The binder covered a largely helical surface of the Nif11-like leader peptide family natural product precursor from Treponema primitia. On this surface, a patch of aromatic and aliphatic side chains was bordered by a pair of arginines and a run of glutamates. The starting design, a 94-residue minibinder, laid two helices across it. All structures and binding outcomes described here were estimated by computation, and none was measured.

Target sequence: MAMHSAIEFIDRIRRDRSFRIAGYSVNTPEQFSAWIKAAGYNFTAGEIDDAFRVILLKAADEEAAEEIKEIRQWYTLQAQGMRS

Starting design: EPISREIRRVIERMREIKEDYRLKRDFARRQFRIYKKRYDKVKRGKGNEAEARRLKKKLLQIKAYLRRLKRREKRLIRRVLREAREREEERRND

In silico complex, binder last:
């Protein structure tokens, strides 16, 4: 399920520091797309948007929500220029 | 010693937070340099107002991200210190 892949990607960024650091090192949308695919994730722009919304709705408190908003902002910067 | 282990863990947690946010700022600054260079080139050239607008929007988004990073790091460090104080108070009251 592609929606599941998007949720798992966000969760991996949250809990896996080495994976998160690798993501910070990527500089272009093309590299970003390739990196996501190489890591085994597959989702569309709509699916990752929906995943962020679902995770934010389920956030336990404001601090958890702020973490997800920061990740979303980073994702948006990385993904601009990617094909849907 | 449990207290020494706790102090070490607090220091390690703070260091990890600071390093994470350094890497995030480095990413944002690299992005800013890339898109600033493109923006300046497009601004000098003729007739691509839409591309200039898109690039300027990207630069503003990078600045907004840097502002969030500053707020988030500060809050996380405060949280680590607050939680450490609360654990110390609980220990003394036991």
């Amino acid at each position: 399920m592609a929606m599941h892949s998007a949720i798992e990607f966000i969760d991996r960024i949250r809990r896996d520091r080495s994976f998160r650091i690798a993501g910070y090192s990527v500089n272009t949308p093309e590299q970003f797309s390739a990196w996501i695919k190489a890591a085994g994730y597959n989702f569309t722009a709509g699916e990752i948007d929906d995943a962020f919304r679902v995770i934010l709705l389920k956030a336990a408190d404001e601090e958890a929500a702020e973490e997800i908003k920061e990740i979303r902002q980073w994702y948006t910067l990385q993904a601009q220029g990617m094909r849907s | 010693e449990p207290i020494s282990r706790e102090i070490r863990r607090v220091i390690e947690r703070m260091r990890e937070i600071k390093e994470d946010y350094r890497l995030k700022r480095d990413f944002a600054r690299r992005q800013f340099r890339i898109y600033k260079k493109r923006y300046d080139k497009v601004k000098r050239g003729k007739g691509n107002e839409a591309e200039a607008r898109r690039l300027k929007k990207k630069l503003l988004q990078i600045k907004a991200y840097l502002r969030r990073l500053k707020r988030r790091e500060k809050r996380l460090i405060r949280r680590v210190l607050r939680e450490a104080r609360e654990r110390e108070e609980e220990r003394r009251n036991d």

In the starting model, the binder's first helix placed Asp20 against the target's Arg17 and Arg20, and Phe27 against its Tyr24, Trp74, Leu77 and Gln78. The second helix brought Tyr65 to the same patch and several arginines to the target's glutamates. Each mutant was built from, and compared with, the best design so far, termed the incumbent.

The E16D+Y65K mutant was predicted to bind far worse than the starting design. The binder's Tyr65 had rested on the target's Gln73, Trp74 and Leu77, whereas its Glu16 had only grazed the target's Arg17. The mutant could not be placed reliably on the target, so its contacts were unknown. Replacing a broad aromatic ring with a flexible, charged chain was the likelier cause, although the mutations were not separated.

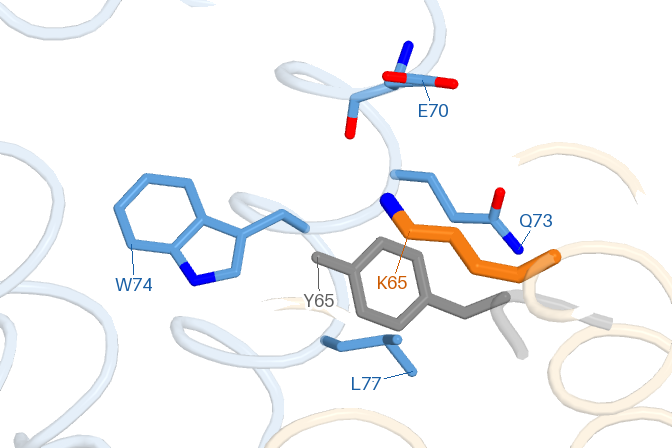
Y65K is shown with the old side chain in gray, the new one in orange, and target residues Glu70, Gln73, Trp74 and Leu77 in blue. Throughout, dashed lines are the polar contacts of just the one model drawn; the text counts only contacts that most of the models share.

Given R75H, binding was expected to remain about the same. In the second helix, the binder's salt bridge from Arg75 to the target's Glu63 became a hydrogen bond from histidine. The binder's Arg79, roughly a turn away, formed its own salt bridge to Glu63, which may have compensated.

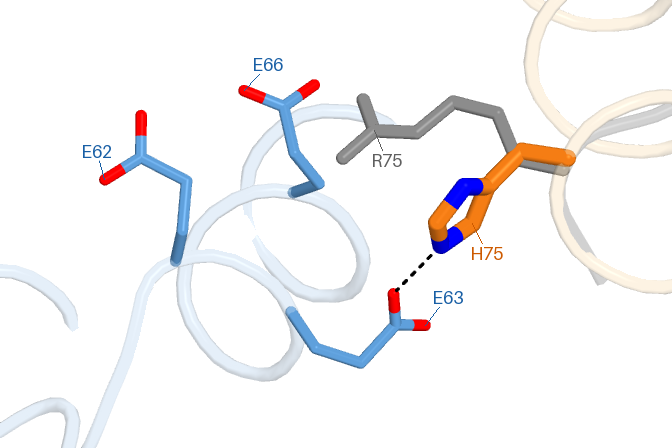
R75H is shown near target residues Glu62, Glu63 and Glu66.

Relative to the incumbent, K58N+R72A weakened the predicted interaction. The binder's Lys58 had lain against the target's Leu77 and Gln80, hydrogen bonding to the backbone of the former and to the latter, while the shorter asparagine only brushed the target's Arg83. Alanine at binder position 72 gave up the arginine's salt bridges to the target's Glu63 and Glu70 and its packing on Glu66 and Glu67. Either loss could have accounted for the decline.

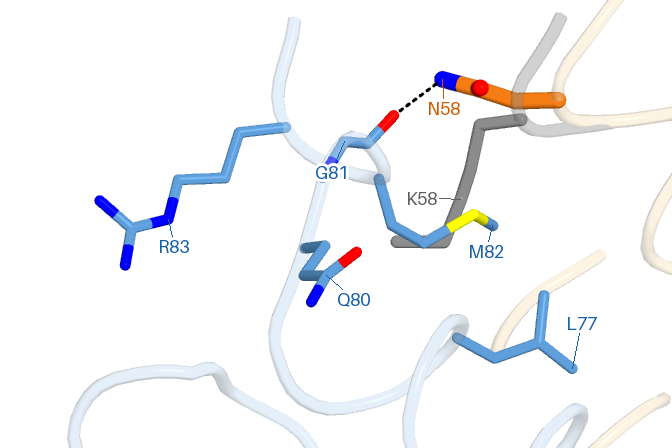
K58N is shown with target residues Leu77, Gln80, Gly81, Met82 and Arg83.

For I62V+R68T, the computed verdict was a gain, and this mutant became the incumbent. Valine at binder position 62 retained the isoleucine's contact with the target's Leu77. Threonine at position 68 lost the arginine's salt bridge to the target's Glu66, but kept a hydrogen bond to Gln73 and packed against Glu70 and Gln73. A compact polar residue may have fitted here at less cost than a long, mobile one, but neither mutation was tested alone.

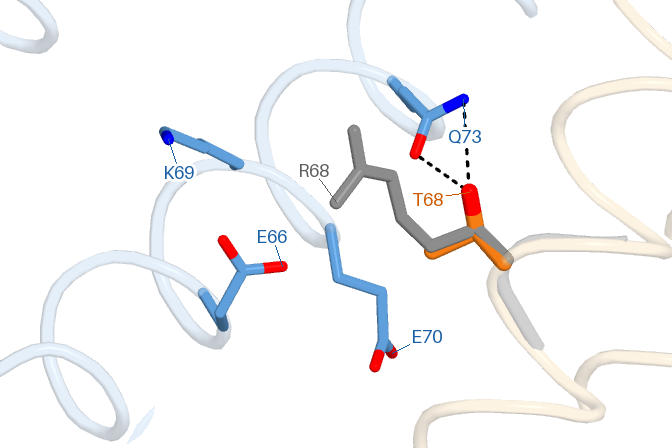
R68T is shown with target residues Glu66, Lys69, Glu70 and Gln73.

The net result of L23T+K24H was poorer predicted binding. In the binder's first helix, Leu23 had packed against the target's Ile21, which the smaller, more polar threonine scarcely reached. Histidine at position 24 stayed against the target's Tyr24 but lacked the lysine's salt bridge to Glu70. Lost hydrophobic packing was a plausible cause, though a poorly fitting histidine could not be excluded.

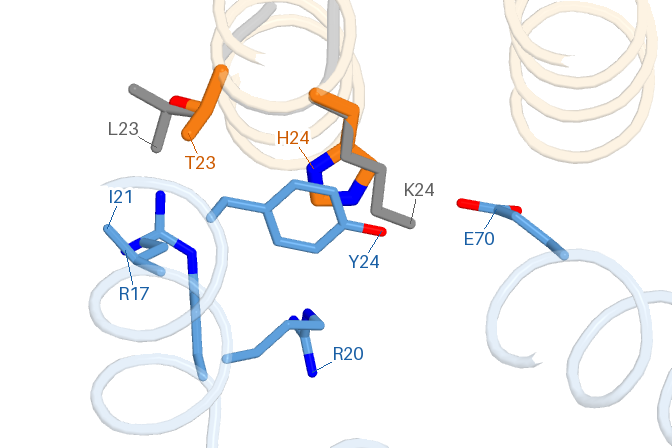
K24H and L23T are shown with target residues Arg17, Arg20, Ile21, Tyr24 and Glu70.

With K24D+K58E, modelled binding became far worse. The binder's new Asp24 formed salt bridges to the target's Arg17 and Arg20, but it also lay close to the like-charged Glu70, and the binder's Asp20 lost its own bridge to Arg20. Glutamate at binder position 58 touched the target's Gly81 instead of Leu77 and Gln80, and could not donate the lysine's hydrogen bond to the Leu77 backbone. The new salt bridges apparently did not offset these disruptions.

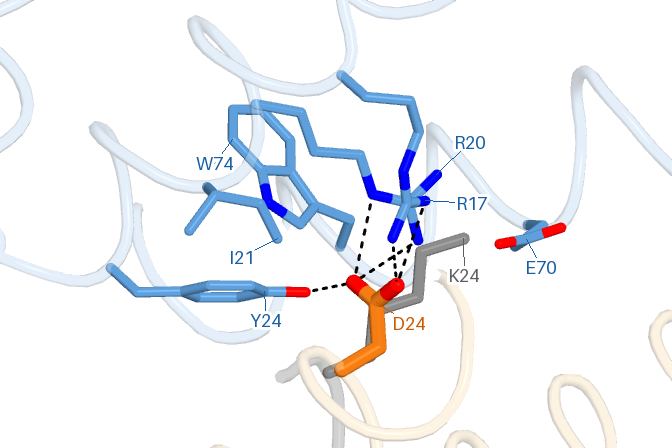
K24D is shown with target residues Arg17, Arg20, Ile21, Tyr24, Glu70 and Trp74.

Y65Q was predicted to be far worse than the incumbent. Glutamine made only glancing contact with the target's Gln73, Trp74 and Leu77, where the tyrosine had packed. The binder's Phe27 also left the target's Tyr24, and its Gln31 and Lys58 lost hydrogen bonds to the target backbone. This single mutation suggested that the ring at position 65 both covered the hydrophobic patch and steadied the surrounding interface.

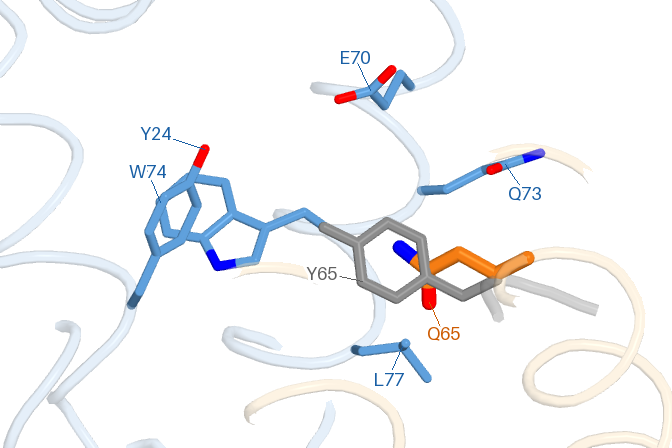
Y65Q is shown with target residues Tyr24, Glu70, Gln73, Trp74 and Leu77.

Given Y35E+T68V, diminished binding was expected. Valine resembles threonine in shape but has no hydroxyl, and at binder position 68 it lost the hydrogen bond to the target's Gln73 and most of the packing on Glu70 and Gln73. Neither tyrosine nor glutamate at binder position 35 made steady contact with the target. The missing hydroxyl offered the more direct explanation, but an indirect effect of Y35E remained possible.

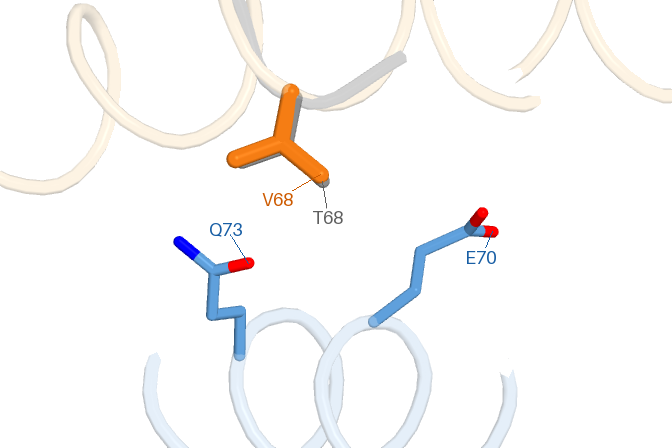
T68V is shown beside target residues Glu70 and Gln73.

Compared with the incumbent, F27Y+L76D made the predicted interaction much weaker. Tyrosine at binder position 27 kept the phenylalanine's packing partners and added a hydrogen bond to the backbone of the target's Gln78. Aspartate at position 76, however, put a negative charge near the target's Glu63, which the leucine had hardly touched, and the binder's Tyr21 lost its hold on the target's Glu70. Repulsion from the acidic surface was a reasonable inference, although the added hydroxyl was not shown to be harmless.

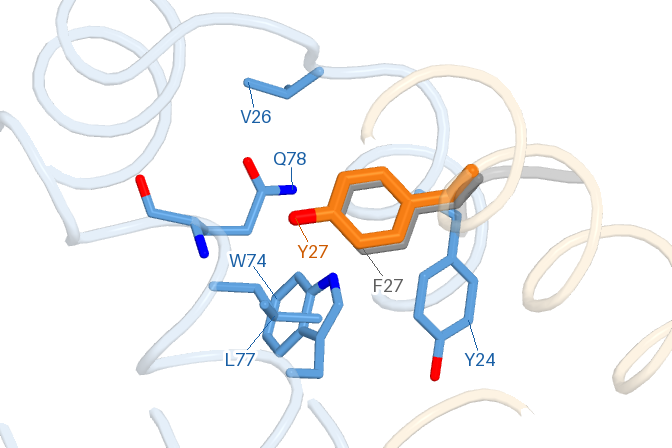
F27Y is shown with target residues Tyr24, Val26, Trp74, Leu77 and Gln78.

R30L+Y65S was evaluated as a large loss in predicted binding, and no dependable arrangement of the complex emerged. Leucine could not supply the hydrogen bonds that the binder's Arg30 had made to the target's Asn27 and the backbone of its Tyr24. Serine was far too small to replace the ring of the binder's Tyr65. Since Y65Q alone had been so damaging, the cost of losing Arg30 remained unresolved.

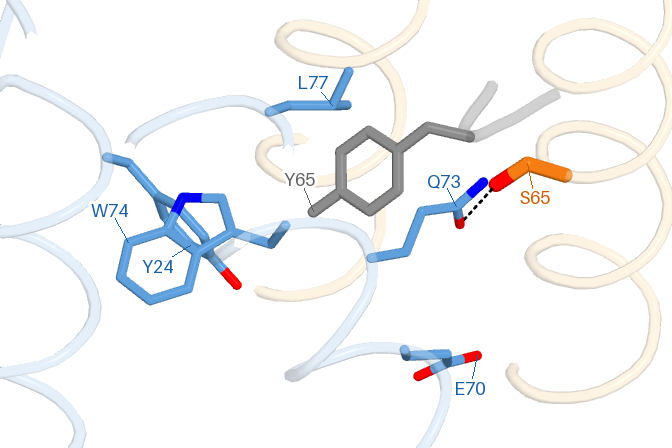
Y65S is shown with target residues Tyr24, Glu70, Gln73, Trp74 and Leu77.

The outcome for Y35L was poorer computed binding. Leucine reached the target's Met82, whereas the binder's Tyr35 had no stable partner on the target. Meanwhile, the binder's Phe27 lost contact with the target's Tyr24, and its Lys58 separated from the target's Leu77. A peripheral contact may thus have been gained at the expense of more central ones. The result also meant that the decline with Y35E+T68V could not safely be assigned to position 68.

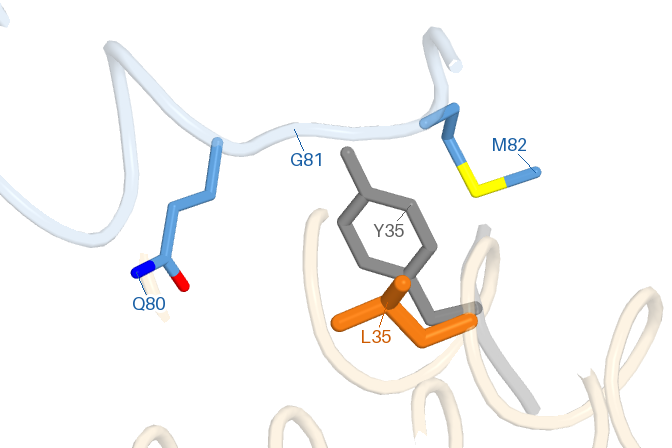
Y35L is shown near target residues Gln80, Gly81 and Met82.

In the case of K24A, predicted binding improved, and the mutant replaced the incumbent. Alanine gave up the lysine's packing and salt bridge with the target's Glu70 but stayed against its Tyr24, while the binder's Asp20 gained packing on the target's Arg17. The salt bridge was therefore dispensable, and its loss alone was unlikely to explain the earlier histidine and aspartate mutants. A small, helix-favoring residue may have let the first helix sit more comfortably on the target.

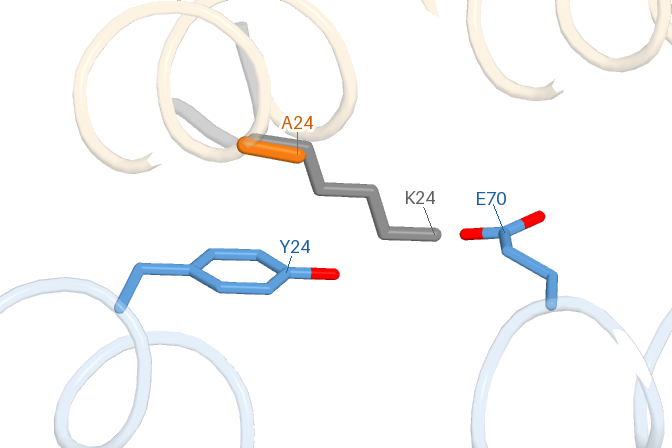
K24A is shown with target residues Tyr24 and Glu70.

I3P+D20E was predicted to be roughly equivalent to the new incumbent. Binder position 3 made no lasting contact with the target as either residue. Glutamate at position 20 reproduced the aspartate's salt bridges to the target's Arg17 and Arg20 and its packing on Arg17 and Ile21. Salt bridges from the binder's Glu16 and Arg75 disappeared without evident net cost.

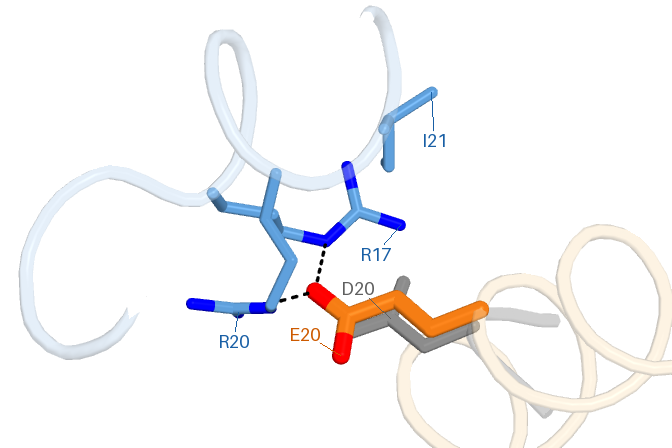
D20E, from the I3P+D20E mutant, is shown with target residues Arg17, Arg20 and Ile21.

Given D20E+N48S, expected binding was essentially unaltered. Binder position 48 lay in a loop and did not steadily engage the target before or after mutation, and Glu20 again paired with the target's Arg17 and Arg20. Together, the two D20E mutants suggested that this basic site accepted a carboxylate of either length.

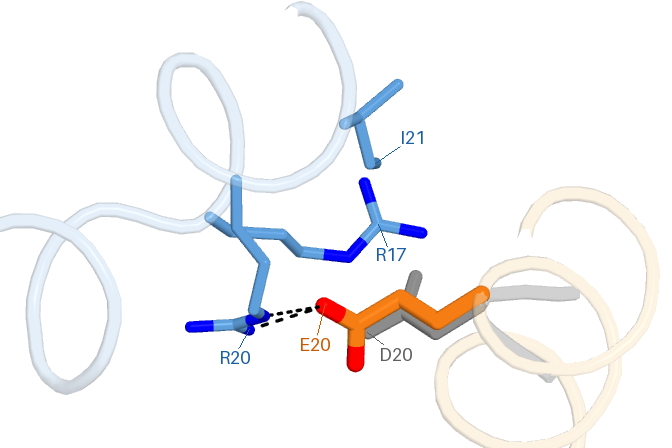
D20E, from the D20E+N48S mutant, is shown with target residues Arg17, Arg20 and Ile21.

Relative to the incumbent, Q31K left the modelled interaction neither clearly stronger nor weaker. The binder's Gln31 had hydrogen bonded to the backbone of the target's Asn27, whereas lysine only skimmed Asn27 and Leu77. The binder's Tyr35 gained packing on the target's Gln80 as its Lys58 lost a hydrogen bond there. These exchanges at the edge of the interface appeared either minor or balanced.

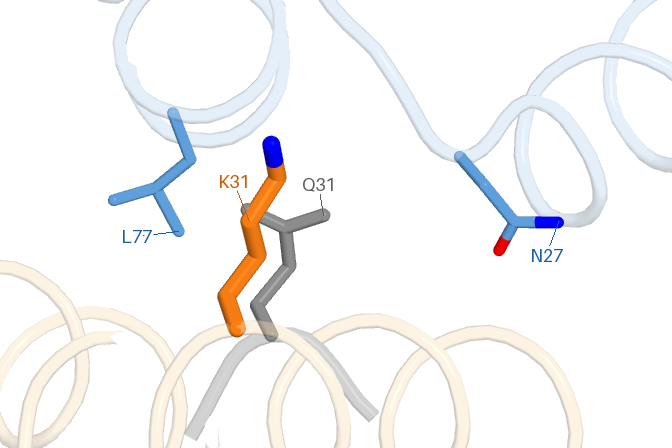
Q31K is shown with target residues Asn27 and Leu77.

For A24L+L69E, the predicted verdict was a large loss. Leucine at binder position 24 touched the target's Tyr24, as alanine had. The binder's Leu69 had packed on the target's Glu70, but glutamate held no contact there, and the binder's Phe27, Val62 and Thr68 each lost packing. An acid facing Glu70 was probably unfavorable, and added bulk at position 24 may have contributed.

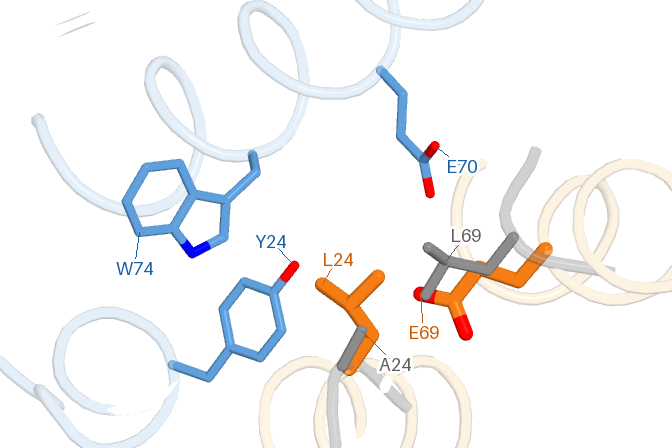
A24L and L69E are shown with target residues Tyr24, Glu70 and Trp74.

The best design overall carried K24A+I62V+R68T. It was predicted to bind better than the starting design, and its interface was modelled with confidence.

Final design: EPISREIRRVIERMREIKEDYRLARDFARRQFRIYKKRYDKVKRGKGNEAEARRLKKKLLQVKAYLRTLKRREKRLIRRVLREAREREEERRND

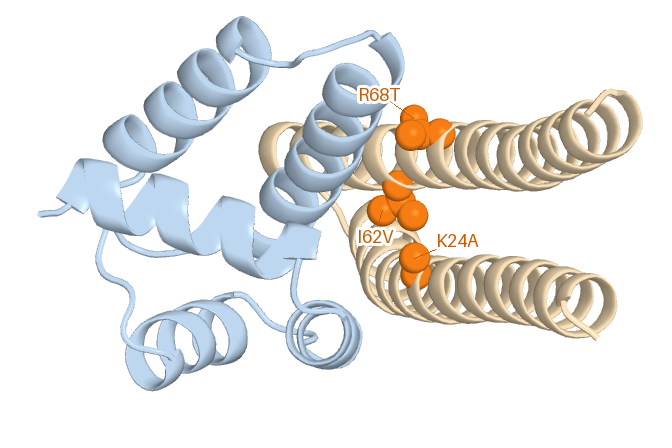
The final complex is shown with the target in pale blue, the binder in pale orange, and side chains that differ from the start as orange spheres.

Overall, the predictions favored a binder that covered the target's Tyr24, Trp74 and Leu77 with aromatic rings. The evidence was strongest for the binder's Tyr65, where every replacement tried accompanied a large loss, while Phe27 packed alongside it. Around this center, they favored a small residue at binder position 24 and, as a pair, valine at 62 and threonine at 68. Either acid suited position 20, opposite the target's Arg17 and Arg20. Paired mutations gave more tentative support to leucines at binder positions 23 and 69, to Lys58 near the target's Leu77 backbone, and to Arg72 among its glutamates. Binder positions 31 and 75 tolerated the substitutions tried. The predictions argued against removing the ring at 65, replacing Tyr35 and, with less certainty, introducing acids at 24, 69 or 76, which faced the target's Glu70 or Glu63.